Interviewer: What surface does the binder cover on this target, a short chain dehydrogenase-like domain protein from Sphingomonas?

The target sequence is: MVRLTLESDGDIVSLIRRAEAESIVVVVQASANALWTALARAAIPPLAIERAPDCRVNAVFAEEGAREDDVDAAAVFLDHARSTTGQIIDVRPPGLG

The starting minibinder, 63 residues long, is: NSDNYRVTLMPEDPKYKVDDPDALLLVEVVNLKTGGTMRLSGIDTLAAAEEIYRDKVSFFSQL

Predicted starting complex, target first:
Amino acid sequence: MVRLTLESDGDIVSLIRRAEAESIVVVVQASANALWTALARAAIPPLAIERAPDCRVNAVFAEEGAREDDVDAAAVFLDHARSTTGQIIDVRPPGLG
Amino acid sequence: NSDNYRVTLMPEDPKYKVDDPDALLLVEVVNLKTGGTMRLSGIDTLAAAEEIYRDKVSFFSQL
């Protein structure tokens, strides 16, 4: 498994295409740029199709304030879920009822 | 479900029923110790959502 971190304004396509693994999990950090975030999210299913079946591609989108432990648990789940590709988990911070 | 995590299958838009063919579904995991949440959304069939639900219950019950 390769876990990659994508910062705001990063190029998600280049990041994923360069990686060599049987399982890629991209952790996408919170960004104020809504268009960039939407484009990054939209790129995950097509990149998963491109890399299938030999490499699974999934992503974790961390909202502002999300706990690192919850982000880590989401990433570990996506890596261990061997039937999972092209999926996105959104991780939210605690306590906003 | 476990003592530390709760896994729930629900429609993204609460006005829809879970078995409505027009409803998109989500699977949510709540960390019961912290209150943090993880959501996998955009699921377009109940069968797919149920499979994801079972996988998450299995995974998080081991934690």

Designer: It covers a helix and a neighboring strand. The binder's third strand pairs with the target's through backbone hydrogen bonds, Thr37 to target Arg92 and Arg39 to target Asp90. The binder's helix lies against target Ala73, Val76 and Phe77. All structures and binding effects here are computed estimates, untested by experiment.

Interviewer: What does K56F do in the binder's helix?

Designer: Predicted binding is greatly improved, making this the incumbent, the design that following trials build on and are compared with. Lys56 rests against target Phe77; Phe56 also reaches target Ile89, and binder Met38 gains target Val91. A ring probably suits this greasy patch better than a charged chain.

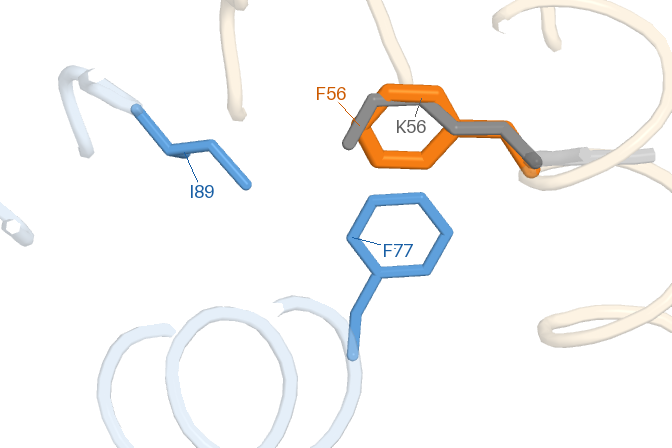
K56F beside target Phe77 and Ile89, with the old side chain gray, the new orange and target residues blue. Each close-up shows one of several predicted models, with close polar atoms joined by dashes; the text follows the consensus of the predictions, so the two can differ.

Interviewer: And D55N with F59Q, in the same helix?

Designer: The pair is less likely to bind, by the model. Both positions still touch target Phe77, but Gln59 trades contact with target Val76 for a hydrogen bond to the Ala73 backbone. Binder Asn31 loses its hydrogen bond to target Asp70, and Met38 loses Val91. Poorer nonpolar packing may be responsible.

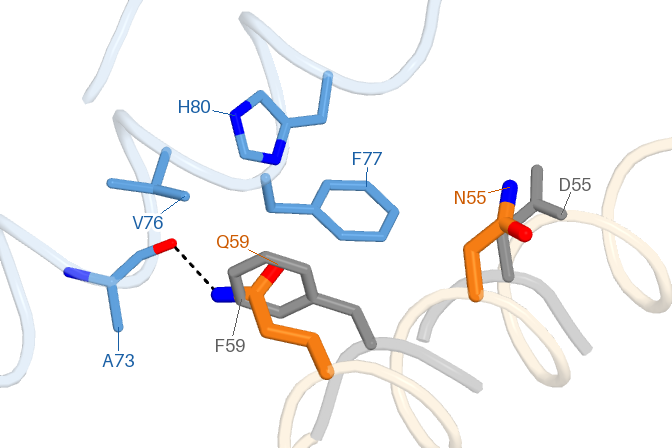
F59Q and D55N with target Ala73, Val76, Phe77 and His80.

Interviewer: How about D55M and L63M?

Designer: Predicted binding is essentially unchanged, so the incumbent stays. Met55 adds target Ala81 to the Phe77 contact, while the binder's terminal residue still only grazes target Ala73. Extra contact need not bring a gain.

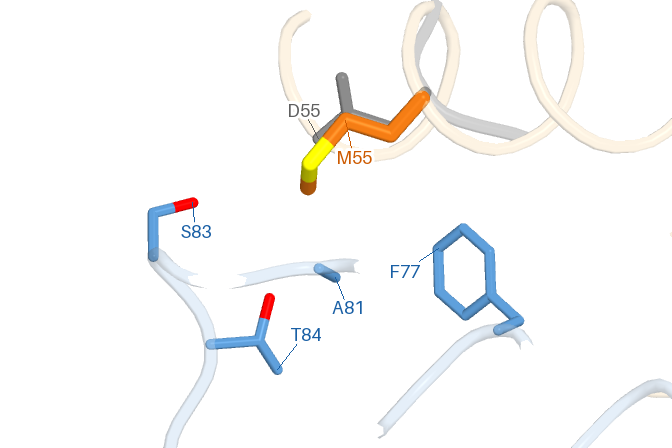
D55M with target Phe77, Ala81, Ser83 and Thr84.

Interviewer: What comes of G35I, R39K and F56I?

Designer: Predicted binding is sharply reduced. Ile35, like the glycine, skims the target's Pro93 to Gly95 loop. Lys39 keeps the backbone bond without arginine's close approach to target Arg92, and Ile56 retains target Phe77 but loses Ile89. No single substitution can be blamed.

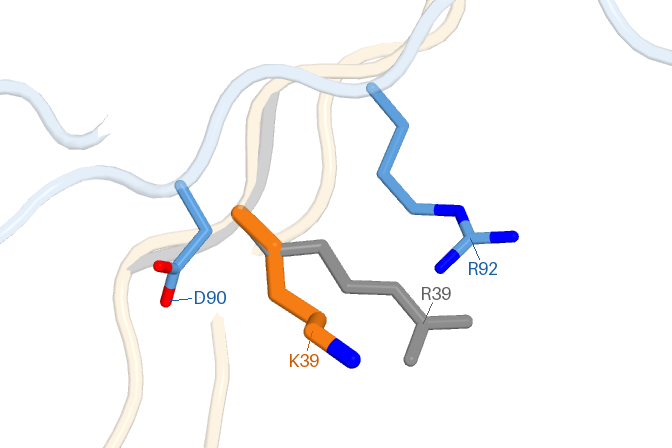
R39K with target Asp90 and Arg92.

Interviewer: Suppose we introduce N31Y and F60Y?

Designer: That design is much less likely to bind, by the model. On the binder's second strand, Tyr31 leans on target Asp70 where asparagine makes a hydrogen bond. Tyr60 still meets target Ala73. The missing bond could matter, as could a hydroxyl added at a nonpolar contact.

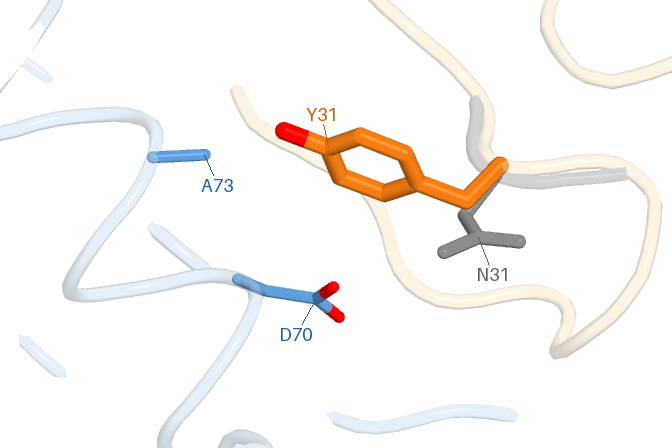
N31Y with target Asp70 and Ala73.

Interviewer: What about R39Q alone?

Designer: It leaves predicted binding about level, and is not kept. Glutamine preserves the backbone bond to target Asp90 and removes a positive charge near target Arg92. That repulsion apparently costs little.

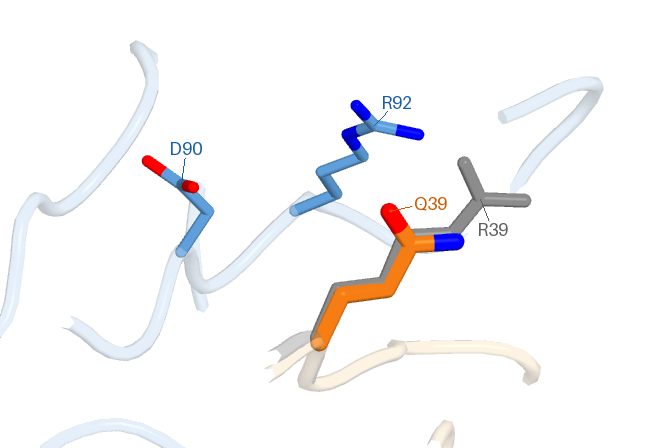
R39Q with target Asp90 and Arg92.

Interviewer: How do D55Q and F59R fare?

Designer: Predicted binding is reduced. Both still touch target Phe77, but Arg59 lacks the Val76 contact, and binder Met38 loses target Val91. Both losses also accompany glutamine at 59, suggesting a preference for phenylalanine, though position 55 changes in both trials.

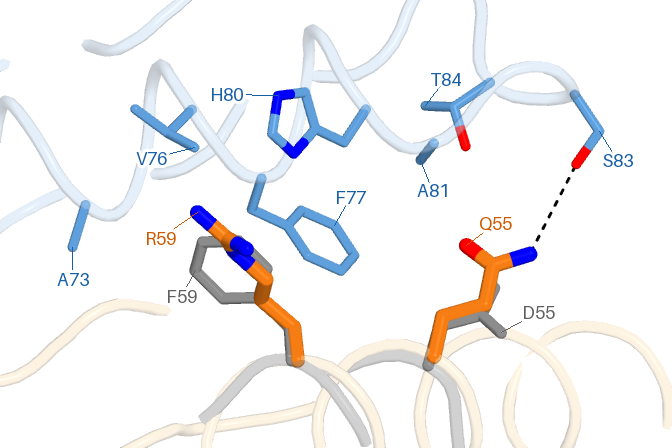
F59R and D55Q with target Ala73, Val76, Phe77, His80, Ala81, Ser83 and Thr84.

Interviewer: And G36R with M38V, on the pairing strand?

Designer: These make it far less likely to bind, by the model, which finds no reliable placement. In the incumbent, Gly36 sits lightly against target Asp70 and Arg92 to Pro94, while Met38 contacts target Asp70, Ala74, Ile89 and Val91. Arginine may crowd the site, and valine may be too short.

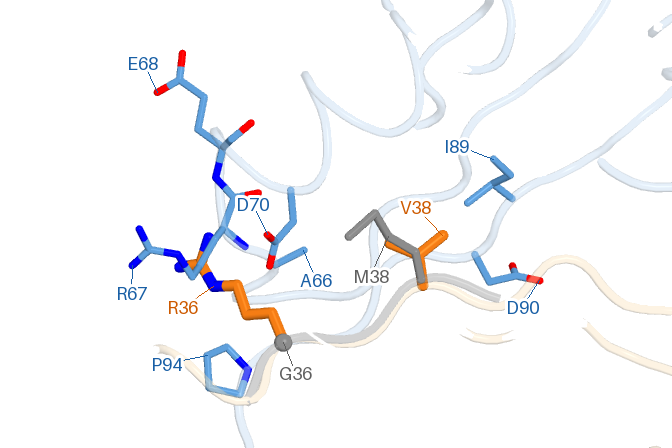
M38V and G36R, overlaid on the incumbent's placement, with target Ala66 to Glu68, Asp70, Ile89, Asp90 and Pro94.

Interviewer: What does L26M do?

Designer: Predicted binding hardly moves, and the incumbent stands. Neither side chain at this position on the binder's second strand makes lasting contact with the target.

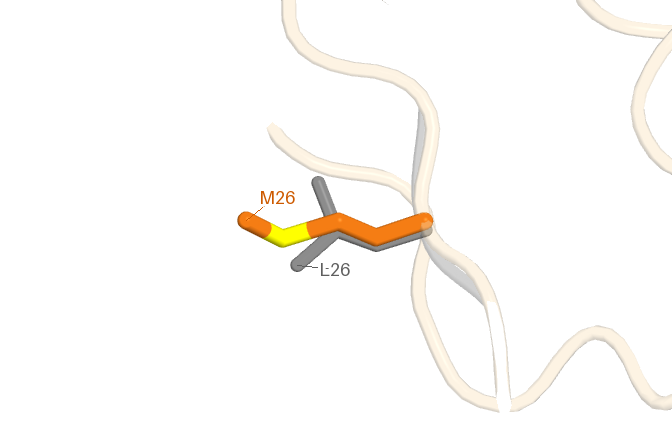
L26M, with no target residue near enough to draw.

Interviewer: What happens with T34V and T37M?

Designer: Together they reduce predicted binding. Val34, in a binder loop, lies against target Arg67 as threonine does. Met37 keeps the backbone bond and adds packing against target Arg92. However, binder Asn31 loses its bond to target Asp70, which may outweigh that addition.

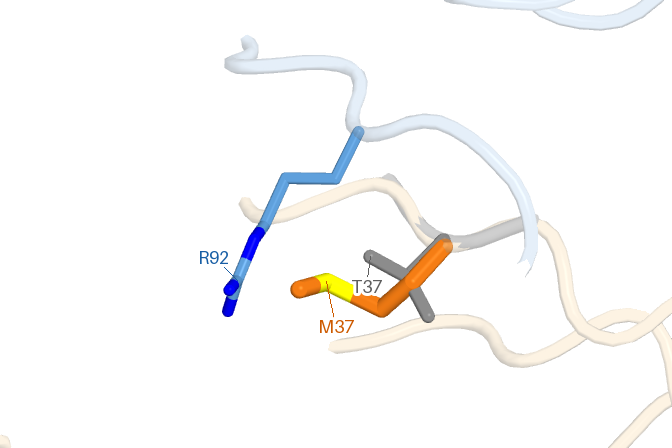
T37M with target Arg92.

Interviewer: Now G36L, R39K and L40H?

Designer: Predicted binding falls steeply. The complex is too uncertain to read new contacts from. Leucine adds bulk at the binder's Gly36, and histidine puts a polar ring where Leu40 meets target Gln87 and Ile89. Either might upset the strand pairing.

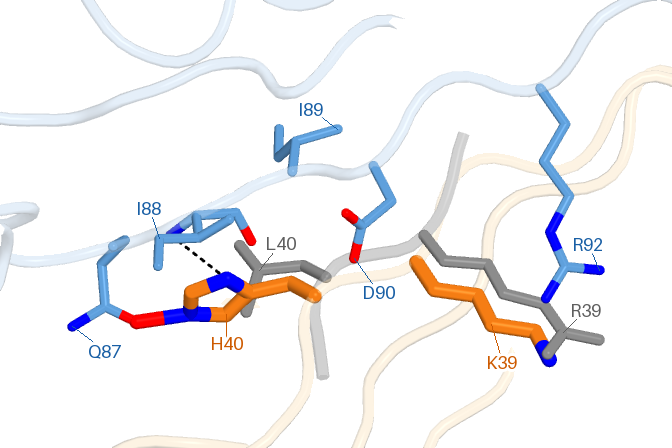
R39K and L40H with target Gln87, Ile88, Ile89, Asp90 and Arg92.

Interviewer: What about F60H and L63V?

Designer: By the model, this variant is much less likely to bind. Binder Phe60 rests on target Ala73 and Leu63 brushes it, but neither replacement holds a contact. Met38 also loses target Val91. This end of the helix seems to need nonpolar bulk.

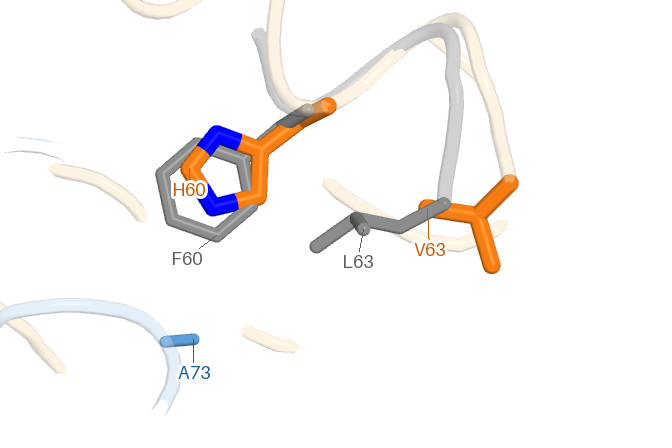
F60H and L63V with target Ala73.

Interviewer: And D3E with T34G, both in loops?

Designer: Predicted binding is improved, and this becomes the incumbent. Binder position 3 has no stable target contact either way. Gly34 gives up threonine's packing on target Arg67 and only skims Arg67 and Pro94. The contacts don't explain the gain; glycine might let the loop turn more easily.

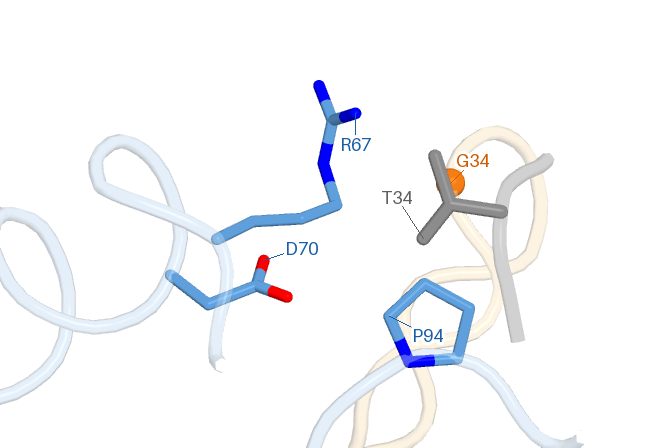
T34G with target Arg67, Asp70 and Pro94.

Interviewer: How do G35V, R39E and D55F turn out?

Designer: Predicted binding is greatly reduced, with no dependable arrangement of the two chains. Valine adds bulk where binder Gly35 borders target Pro93 to Gly95, glutamate brings negative charge opposite target Asp90, and phenylalanine replaces an aspartate beside target Phe77. Their effects can't be separated.

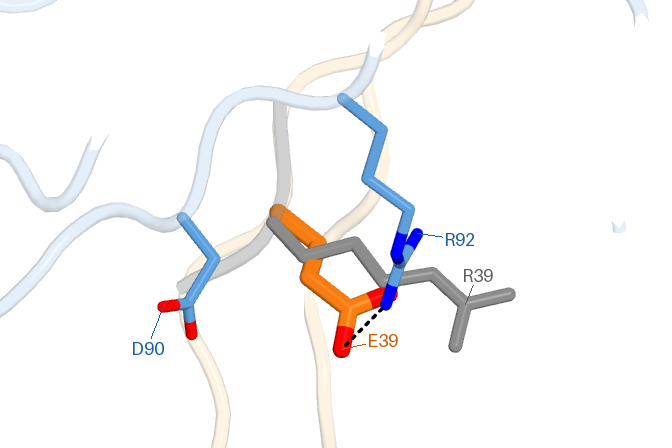
R39E with target Asp90 and Arg92.

Interviewer: What of L40M, F56Y and L63A?

Designer: The trio is far less likely to bind, by the model. Yet Met40 retains target Gln87 and Ile89, and Tyr56 retains Phe77 and Ile89. Ala63 loses only a glancing touch on target Ala73. These contacts don't account for the drop, although tyrosine's hydroxyl may be awkward in that greasy patch.

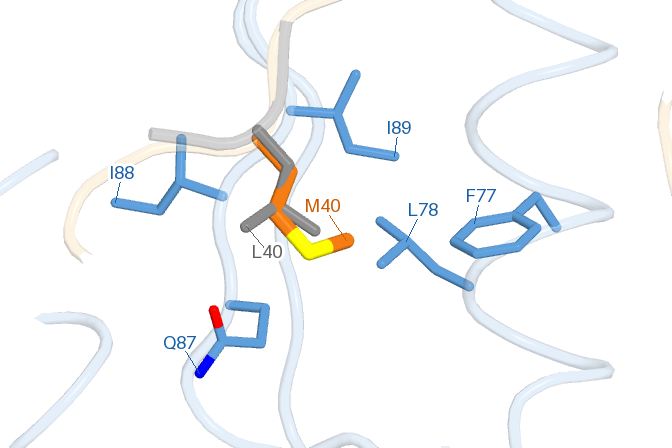
L40M with target Phe77, Leu78, Gln87, Ile88 and Ile89.

Interviewer: And G36Q with F59W?

Designer: Predicted binding drops heavily, and the binder's placement is uncertain. Tryptophan may be oversized where Phe59 meets target Val76 and Phe77. Every replacement of binder Gly36 so far gives this uncertainty, hinting at tight space, though each comes with other substitutions.

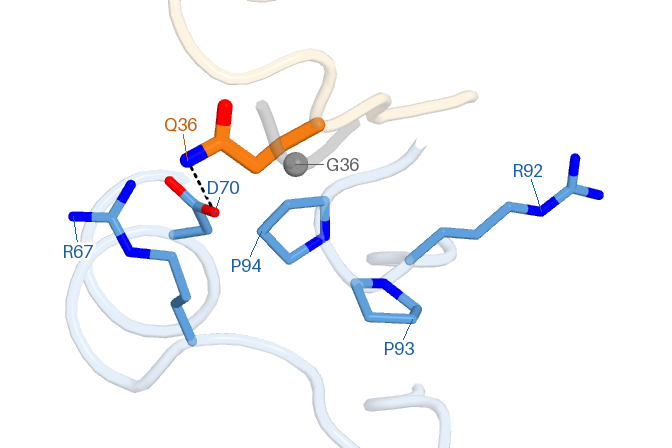
G36Q with target Arg67, Asp70, Arg92, Pro93 and Pro94.

Interviewer: What do N1S, S41K and F56M do?

Designer: The design is more likely to bind, by the model, and takes over as incumbent. Where binder Ser41 just brushes target Ile88, Lys41 forms a salt bridge with target Asp90. Met56 keeps target Phe77 but loses Ile89, and position 1 stays free of lasting contact. The salt bridge is a plausible cause, but no trial isolates it.

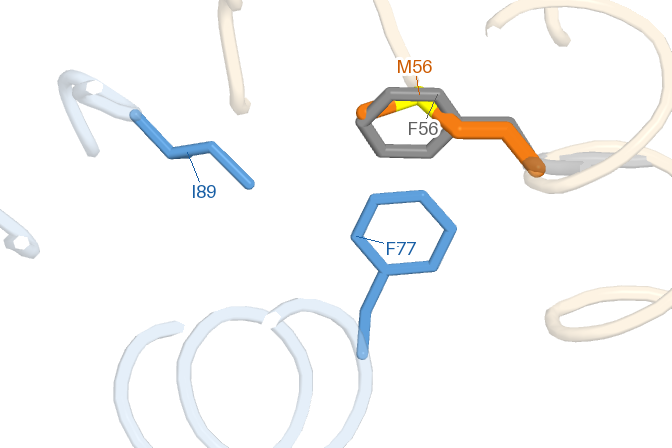
F56M with target Phe77 and Ile89.

Interviewer: How about G35D and T37Q?

Designer: Predicted binding is reduced. Gln37 adds a hydrogen bond to target Arg92 alongside the backbone one, and binder Phe60 gains target Phe77. Asp35 still only skirts the target's Pro93 to Gly95 loop. The contacts leave the decline unexplained, though replacing glycine might strain the backbone.

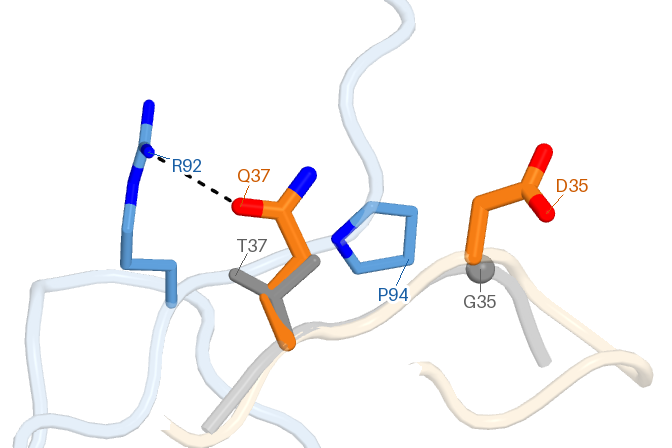
T37Q and G35D with target Arg92 and Pro94.

Interviewer: Which design is best overall?

Designer: The one carrying N1S, D3E, T34G, S41K and K56M, the last reached by way of phenylalanine. Its modeled interface is confident, and predicted binding is greatly improved over the start.

Its sequence is: SSENYRVTLMPEDPKYKVDDPDALLLVEVVNLKGGGTMRLKGIDTLAAAEEIYRDMVSFFSQL

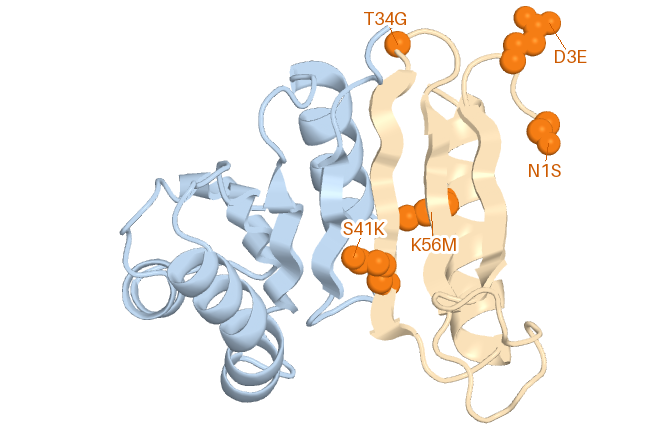
The whole final complex, target pale blue and binder pale orange, with side chains that differ from the start as orange spheres.

Interviewer: So what does this target want from a binder?

Designer: The predictions favor a paired strand with nonpolar packing beside it. Binder positions 37 and 39 supply backbone bonds to target Arg92 and Asp90, and 39 accepts arginine or glutamine. Met38 reaches target Ala74, Ile89 and Val91, while Leu40 covers Gln87 and Ile89. Over the target's helix, they favor phenylalanine or methionine in place of lysine at 56, against Phe77, and phenylalanines at 59 and 60, against Val76 and Ala73. Binder Asn31 and Lys41 provide polar partners for target Asp70 and Asp90.

They lean toward glycines at binder positions 34 to 36, and against bulk there or polar replacements at 59 and 60. Most of that evidence comes from combined substitutions, so preferences at individual positions remain inferences.